# Minibinder design against a Kelch repeat-containing protein

Target, a Kelch repeat-containing protein from Mesangiospermae (possibly one domain of it): MFRKCIYLFVQVQYGDVYMLDEGNKWKQLPPMPLPNSHIEFAWVLVNNSIIVVGGTTMKHPITKKMILVGDVFRFNLDSLRWSVIGRMPFRIKTTLAAFWNGWLYFTSGQRDRGPHDPSPRKVVGSIYRTKLSLT

Starting binder: MYEYFDYFTGKEIDTDLTLEEIIEKYEDLAEKYDKDPDIIAQVWIDDSYNDYLIFFNAMKKDGKPIEIVKVYVVKK

Modelled complex:
Amino acid sequence: MFRKCIYLFVQVQYGDVYMLDEGNKWKQLPPMPLPNSHIEFAWVLVNNSIIVVGGTTMKHPITKKMILVGDVFRFNLDSLRWSVIGRMPFRIKTTLAAFWNGWLYFTSGQRDRGPHDPSPRKVVGSIYRTKLSLT
Amino acid sequence: MYEYFDYFTGKEIDTDLTLEEIIEKYEDLAEKYDKDPDIIAQVWIDDSYNDYLIFFNAMKKDGKPIEIVKVYVVKK
């Protein structure tokens, strides 16, 4: 029986997180560890945790270029805590995340230019996966 | 069966392992870091090709690399 929906809204550039409760009232949750945007489809709900893949933090204060994120974040809805649970081989924004059969996948979006340059360059055509074990 | 090569040197590092076995090898390596909460260690797989790429990354939260391995995998 389908009983509940969870809506997640992440406010761009401040890391503020809001969740719509059963009574249609927005509740503020603990903020993300970093300001984050470009994550509209870059998340999944798994085992009462919200998993967020990558994004864009803030622009570099001097060069004004985007700074891409290479982290996988977890918000545990039981403990109400954020943590970093993974690090991708590269930074990425605007990716698509999915979870299936114990695997976290991401594909599409724009990756960084390499370890030394967090700004966007390449479109990702590959599918990447890692095992995801949430306890 | 698969052949496994270090991506940067091109040297063969393993043979006669299934894909599951080589992934498990690097998952076991990742477990060495479980006791340090400042280190994130995990295995990523690019399986968009007939030949897989396997990334093992152990890194500090601040991005400092501790141990990085990249393996390309060729199906025999």

All structures and binding effects here are computational predictions, not experimental measurements.

## Strands 3 and 4

D47F is predicted to weaken binding. In strand 3 of the binder, Asp47 forms a salt bridge with target Arg129 and a backbone hydrogen bond with Ile127. Phenylalanine keeps the backbone bond and lies against target Tyr105, Ile127 and Arg129, but this packing apparently does not make up for the lost charge pair.

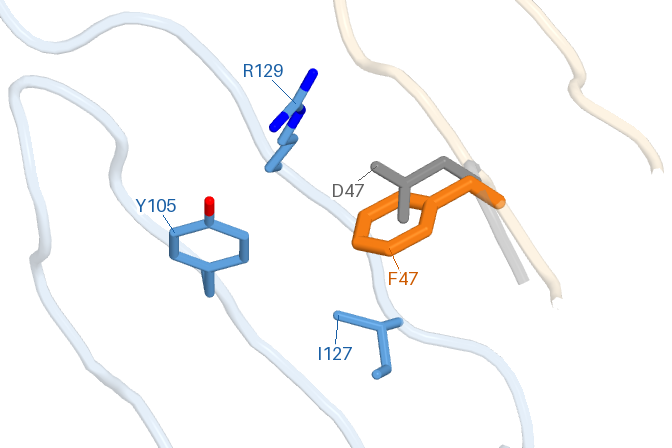
D47F, with the old side chain in gray, the new one in orange and target Tyr105, Ile127 and Arg129 in blue. Each close-up shows one of several predicted models, with close polar atoms joined by dashes; some don't hold up in repeat predictions, and the text doesn't count them.

With I40F+F55P, the binder is predicted to bind worse. The ring at position 40, in strand 3, trades target Val84 for Ile85, while Pro55 in strand 4 keeps target Pro89 but loses Tyr128. Proline also lacks the backbone NH used in strand pairing, though either edit could be responsible.

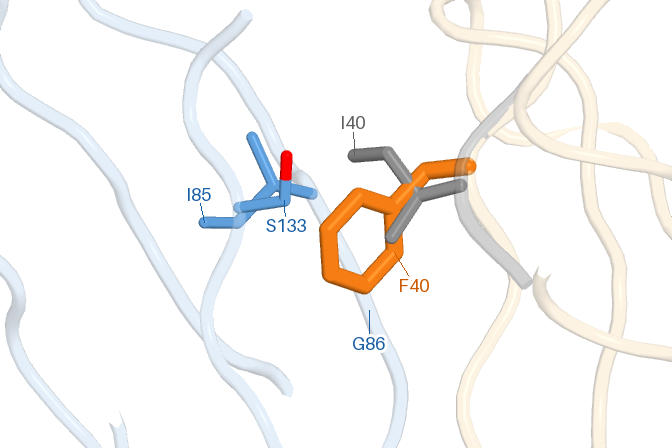
I40F near target Ile85, Gly86 and Ser133, with the old binder laid onto the new pose.

Q42Y is predicted to weaken binding greatly. Gln42, in strand 3, rests against target Gly86 and hydrogen-bonds to the backbone of Arg87. The variant cannot be placed reliably on the target, perhaps because a rigid ring cannot reproduce that close polar fit.

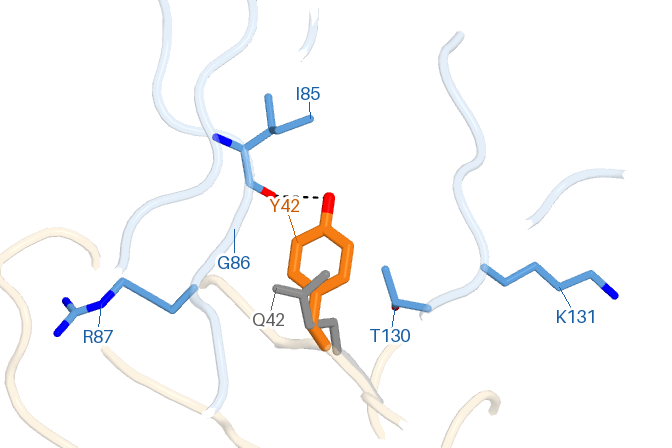
Q42Y among target Ile85, Gly86, Arg87, Thr130 and Lys131.

K60E leaves predicted binding about the same. Lys60, in strand 4, only grazes target Arg87, and glutamate makes no lasting contact, so the charge here seems to matter little. The parent, meaning the best design so far, is unchanged.

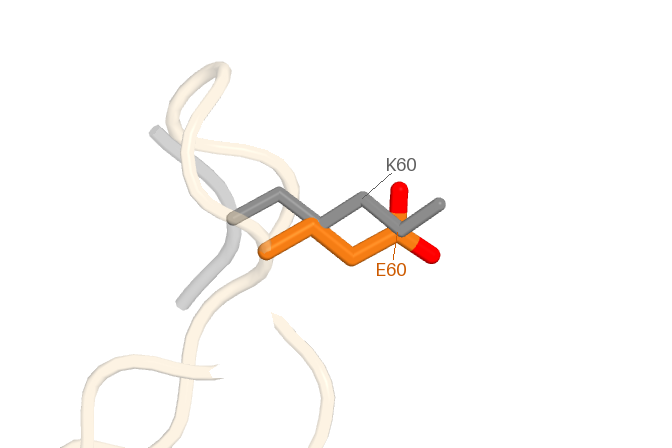
K60E, with no target residue close enough to be drawn.

The W44F+D46L variant is predicted to bind far worse. Trp44, in strand 3, nestles among target Val72, Met88, Pro89, Phe106, Tyr128, Arg129 and Thr130 and hydrogen-bonds to the Arg87 backbone, while binder Asp46 hydrogen-bonds to target Tyr128. Neither new side chain can form such bonds. No dependable pose emerges, and this variant cannot separate the two effects.

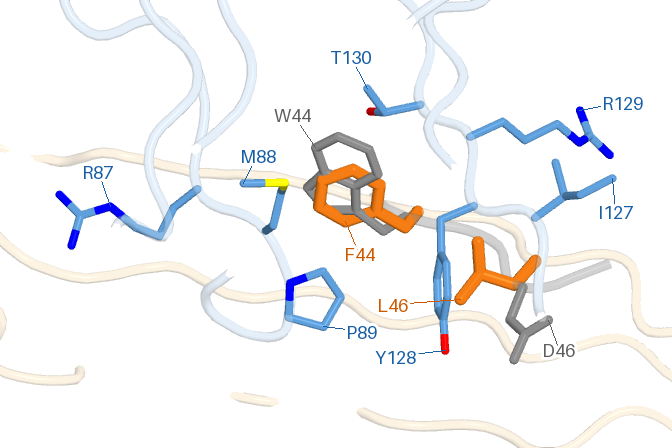
W44F+D46L laid onto the earlier design's pose, near target Arg87 to Pro89 and Ile127 to Thr130.

## The edge along target Val84 to Pro89

I40V+N57F is predicted to weaken binding. The shorter Val40 gives up the packing against target Val84 and Gly86, only brushing Ile85 and Gly86. In strand 4, Phe57 leans on target Arg87, which Asn57 hardly reached, and binder Trp44 loses target Val72. Thinner packing may explain the result, but neither edit is isolated.

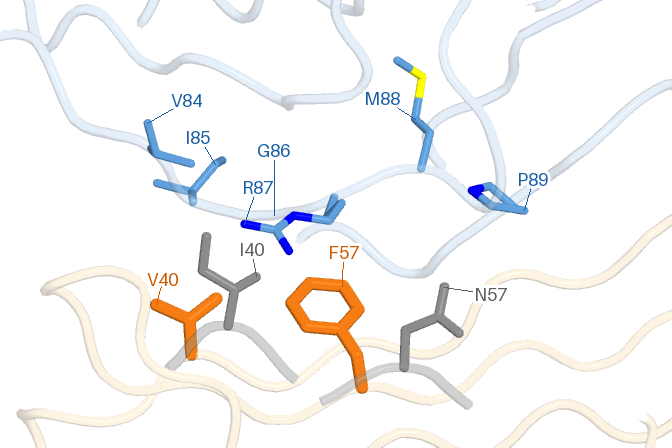
I40V+N57F beside target Val84 to Pro89.

N57E is predicted to strengthen binding. Asn57 only skims target Arg87, Met88 and Pro89, whereas the longer, negatively charged glutamate forms a salt bridge with Arg87, the likely source of the gain. Elsewhere, binder Glu27 pairs with target Lys131 and binder Asp51 hydrogen-bonds to target Tyr128, while binder Ile40, Trp44 and Phe55 shed some packing. This variant becomes the parent.

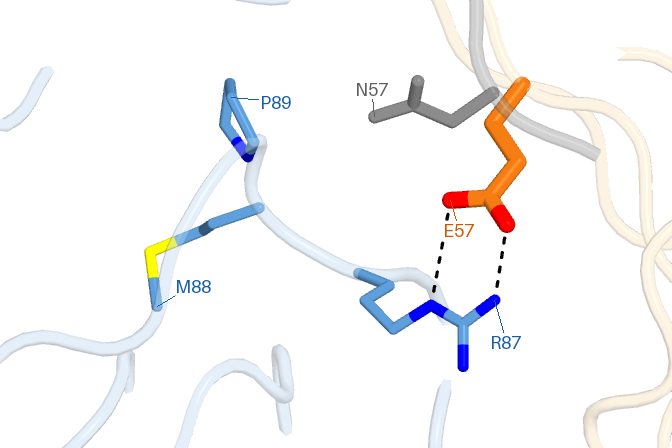
N57E with target Arg87, Met88 and Pro89.

## Strand 3 against target Ser126 to Thr130

For W44F+D46E, the prediction is much weaker binding. In the parent, Trp44 still fills its largely hydrophobic site, and Asp46 now hydrogen-bonds to target Ser126 while lying against Tyr128. The variant has no trustworthy pose even though position 46 stays acidic, which casts suspicion on the loss of tryptophan.

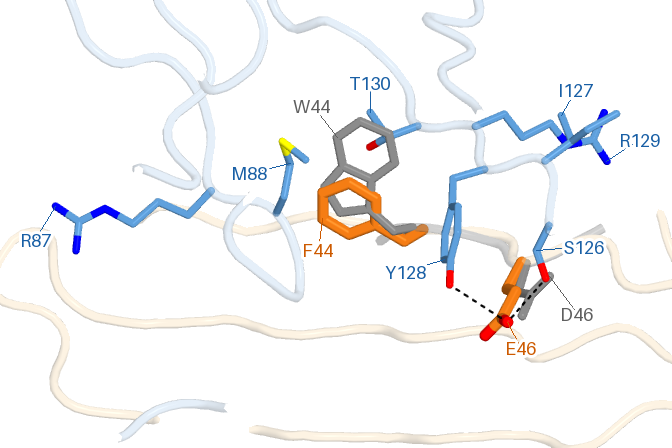
W44F+D46E near target Arg87, Met88 and Ser126 to Thr130.

D28S+D47Q is predicted to bind far worse. Position 28, in helix 1, makes no persistent target contact with either side chain. Gln47 keeps the backbone bond to target Ile127 but loses the salt bridge and packing with Arg129, and the contacts of binder Glu27 and Asp51 disappear. As with D47F, removing the charge is a plausible cause, although D28S could act indirectly.

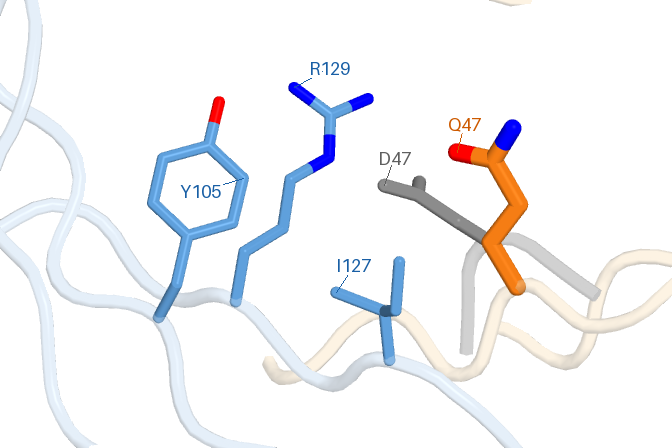
D47Q with target Tyr105, Ile127 and Arg129.

W44F+I45V is predicted to weaken binding sharply. The parent's Ile45 lies against target Trp103 and Arg129 and pairs with the Arg129 backbone. Both edits shrink neighbouring hydrophobic side chains at the centre of the interface, and the binder's position becomes uncertain.

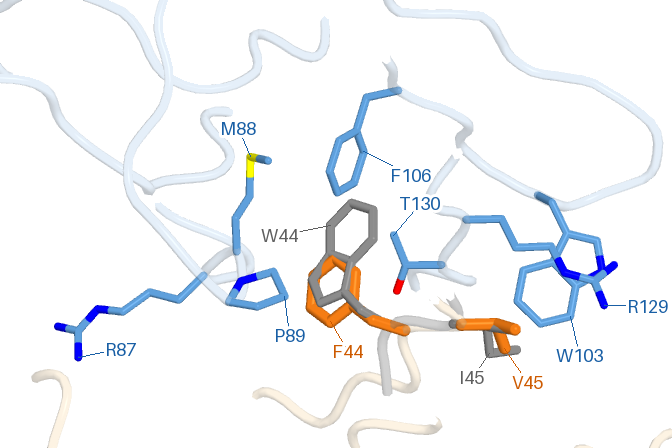
W44F+I45V among target Arg87 to Pro89, Trp103, Phe106, Arg129 and Thr130.

On its own, D46E is predicted to bind worse. The longer Glu46 hydrogen-bonds to and touches both target Ser126 and Tyr128, which looks favorable locally. However, binder Asp51 loses its bond to Tyr128, binder Asp47 its packing against target Arg129, and binder Glu27 its salt bridge. These losses may outweigh the gain.

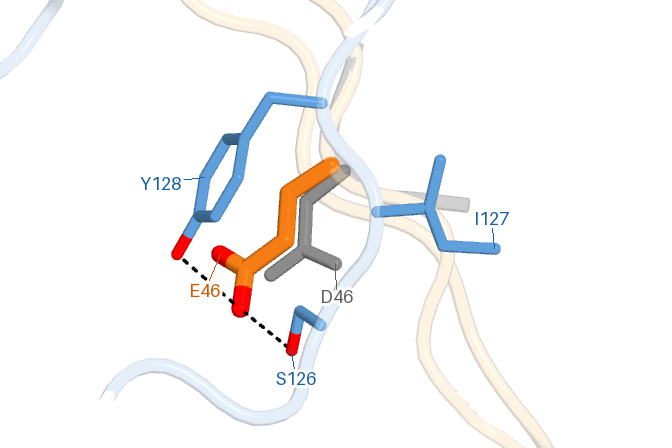
D46E with target Ser126, Ile127 and Tyr128.

W44F alone is predicted to weaken binding drastically. Phenylalanine is smaller than tryptophan and lacks the ring NH that can donate a hydrogen bond to the target's Arg87 backbone. Again no reliable pose is found, so this edit is enough to account for the earlier results that included it.

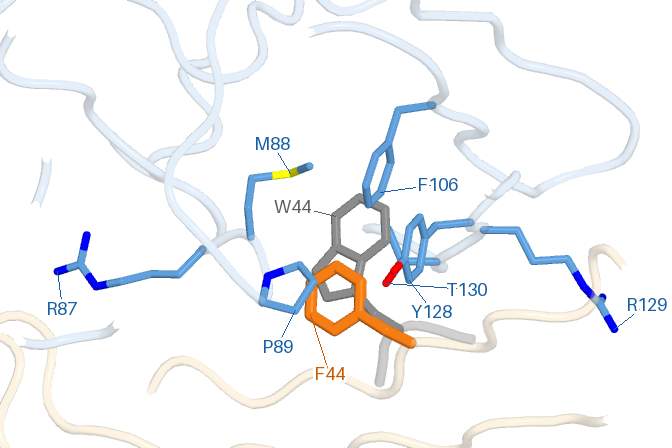
W44F among target Arg87 to Pro89, Phe106 and Tyr128 to Thr130.

With I45V alone, the binder is predicted to bind far worse. Valine keeps the backbone bond and packing with target Arg129 but no longer reaches Trp103, and the salt bridge from binder Glu27 is lost. In this parent, isoleucine's extra carbon seems necessary to reach the Trp103 ring.

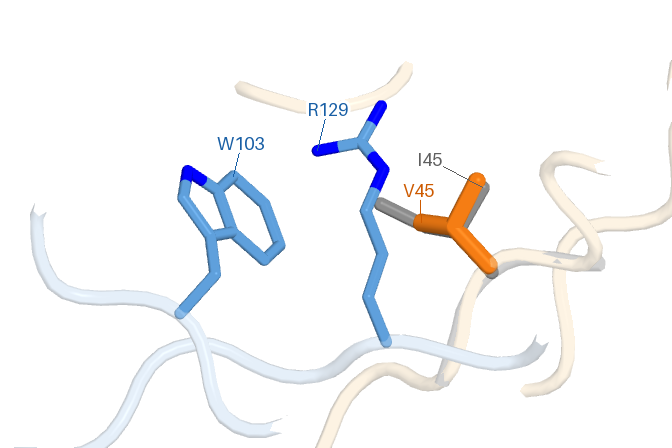
I45V with target Trp103 and Arg129.

## Strand 4 near target Pro89

I45L+F55V is predicted to bind much worse. Leucine changes the branching of the binder side chain facing target Trp103, and valine removes the ring that covers target Pro89. With no credible pose to inspect, the loss cannot be assigned to either edit.

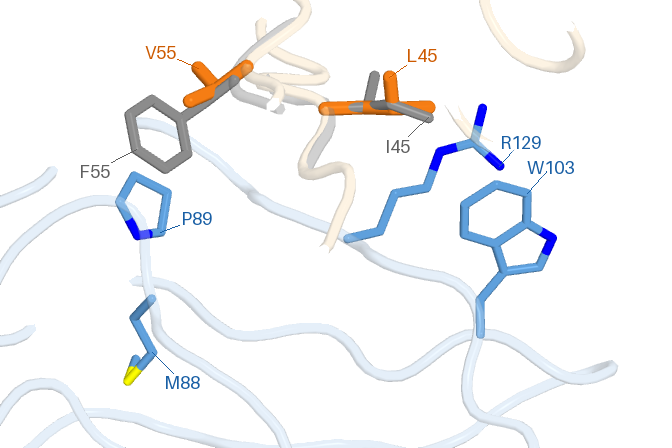
I45L+F55V near target Met88, Pro89, Trp103 and Arg129.

F55T is predicted to weaken binding greatly. Threonine suits a strand, but it is small and polar and makes no sustained contact where Phe55 lay against target Pro89. Binder Glu27 and Asp51 also lose their partners. Aromatic rings stack well on proline, and this position probably depends on such a surface.

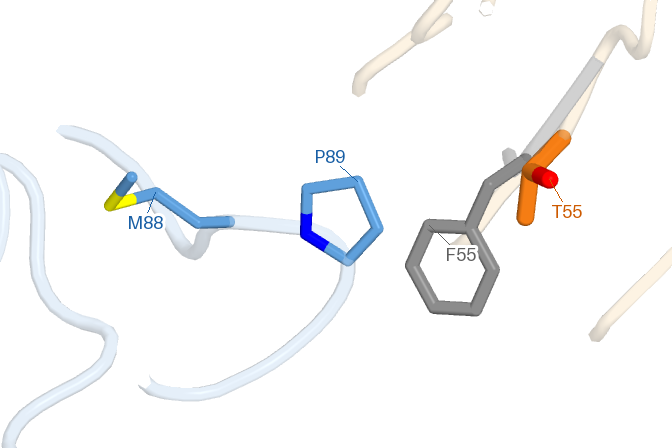
F55T with target Met88 and Pro89.

The N50H+F55H variant is predicted to bind far worse. In a binder loop, His50 loses the hydrogen bond that Asn50 made to target Ser126, and nearby Asp51 releases target Tyr128. His55 still touches target Pro89, though with a smaller, more polar ring. Either edit may contribute.

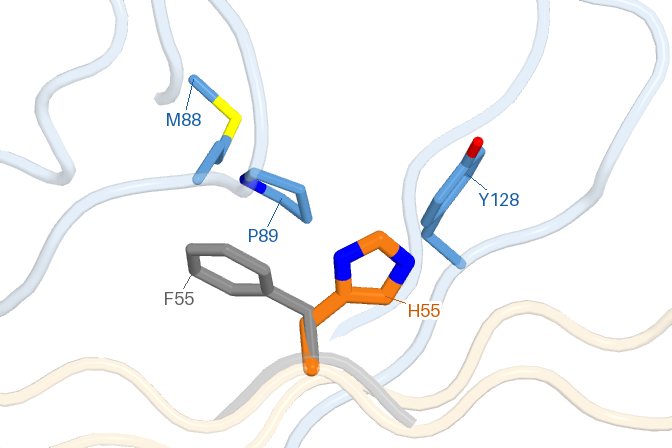
F55H with target Met88, Pro89 and Tyr128.

## The flanks at target Arg87, Ser126 and Tyr128

D46E+M59Y is predicted to strengthen binding. Glu46 engages target Ser126 and Tyr128 as it did alone, and the Glu27 and Asp51 contacts again vanish. In strand 4, Met59 only rested against target Gly86 and Arg87, whereas Tyr59 lies along Arg87 and hydrogen-bonds to its backbone. Since D46E alone fared worse in the same parent, the gain probably comes from Tyr59, by itself or in combination. Both edits pass into the new parent.

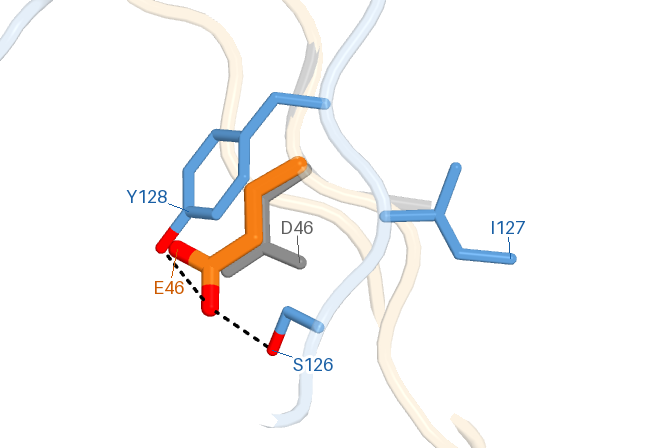
D46E with target Ser126, Ile127 and Tyr128.

With I45V+S48R, the binder is predicted to bind better. This time Val45 touches target Trp103 and keeps the backbone bond to Arg129, while losing the packing against that residue. In the loop, Arg48 gives up the hydrogen bond of Ser48 to target Ser126 and merely brushes it, and binder Phe55 regains target Tyr128. These contacts do not clearly explain the gain. I45V was costly in the earlier parent, so its effect seems to depend on its surroundings. Both edits are carried forward.

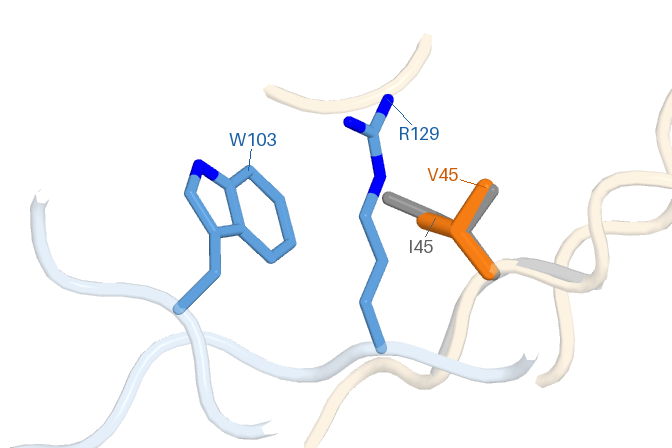
I45V with target Trp103 and Arg129.

F55Y is predicted to bind about as well as the parent. Tyrosine covers target Pro89 and Tyr128 just as phenylalanine does, and its hydroxyl finds no hydrogen-bond partner on the target. Phe55 stays.

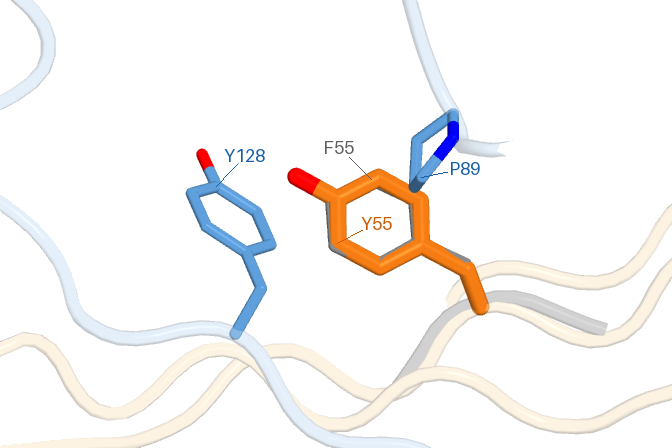
F55Y with target Pro89 and Tyr128.

## The whole interface

The best design carries I45V+D46E+S48R+N57E+M59Y. It is predicted to bind far better than the starting binder, with a confidently modelled interface.

Final binder: MYEYFDYFTGKEIDTDLTLEEIIEKYEDLAEKYDKDPDIIAQVWVEDRYNDYLIFFEAYKKDGKPIEIVKVYVVKK

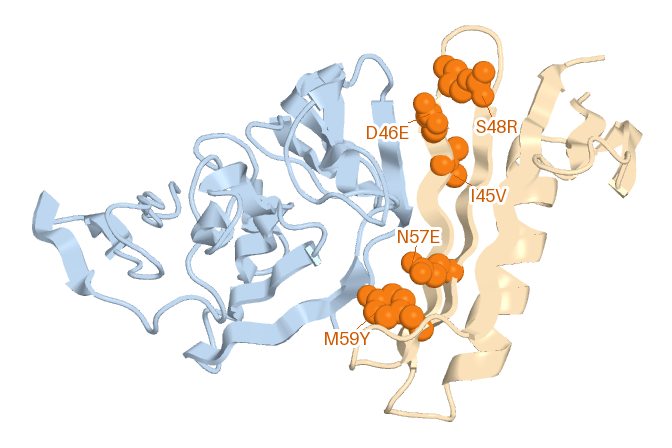
The final complex, with the target in pale blue, the binder in pale orange and the side chains that differ from the start as orange spheres.

The predictions favor a binder whose strand 3 runs along the target's Ile127 to Thr130, held by backbone hydrogen bonds from positions 43, 45 and 47. Trp44 is the central anchor, lying among target Met88, Pro89, Phe106 and Tyr128 to Thr130. Binder Gln42, Trp44 and Tyr59 all hydrogen-bond to the backbone of target Arg87, and Glu57 pairs with its charge.

Binder position 55 favors phenylalanine or tyrosine over target Pro89. Position 45 favors a branched hydrophobic side chain that reaches target Trp103, with isoleucine or valine fitting according to context. Position 46 works with an acid facing target Ser126 and Tyr128, glutamate having helped only in a variant that also had Tyr59. Asp47 is worth keeping, although its salt bridge to target Arg129 is absent from the final model.

The predictions argue against shrinking Trp44, putting tyrosine at 42, removing the charge at 47 or placing a small polar residue at 55.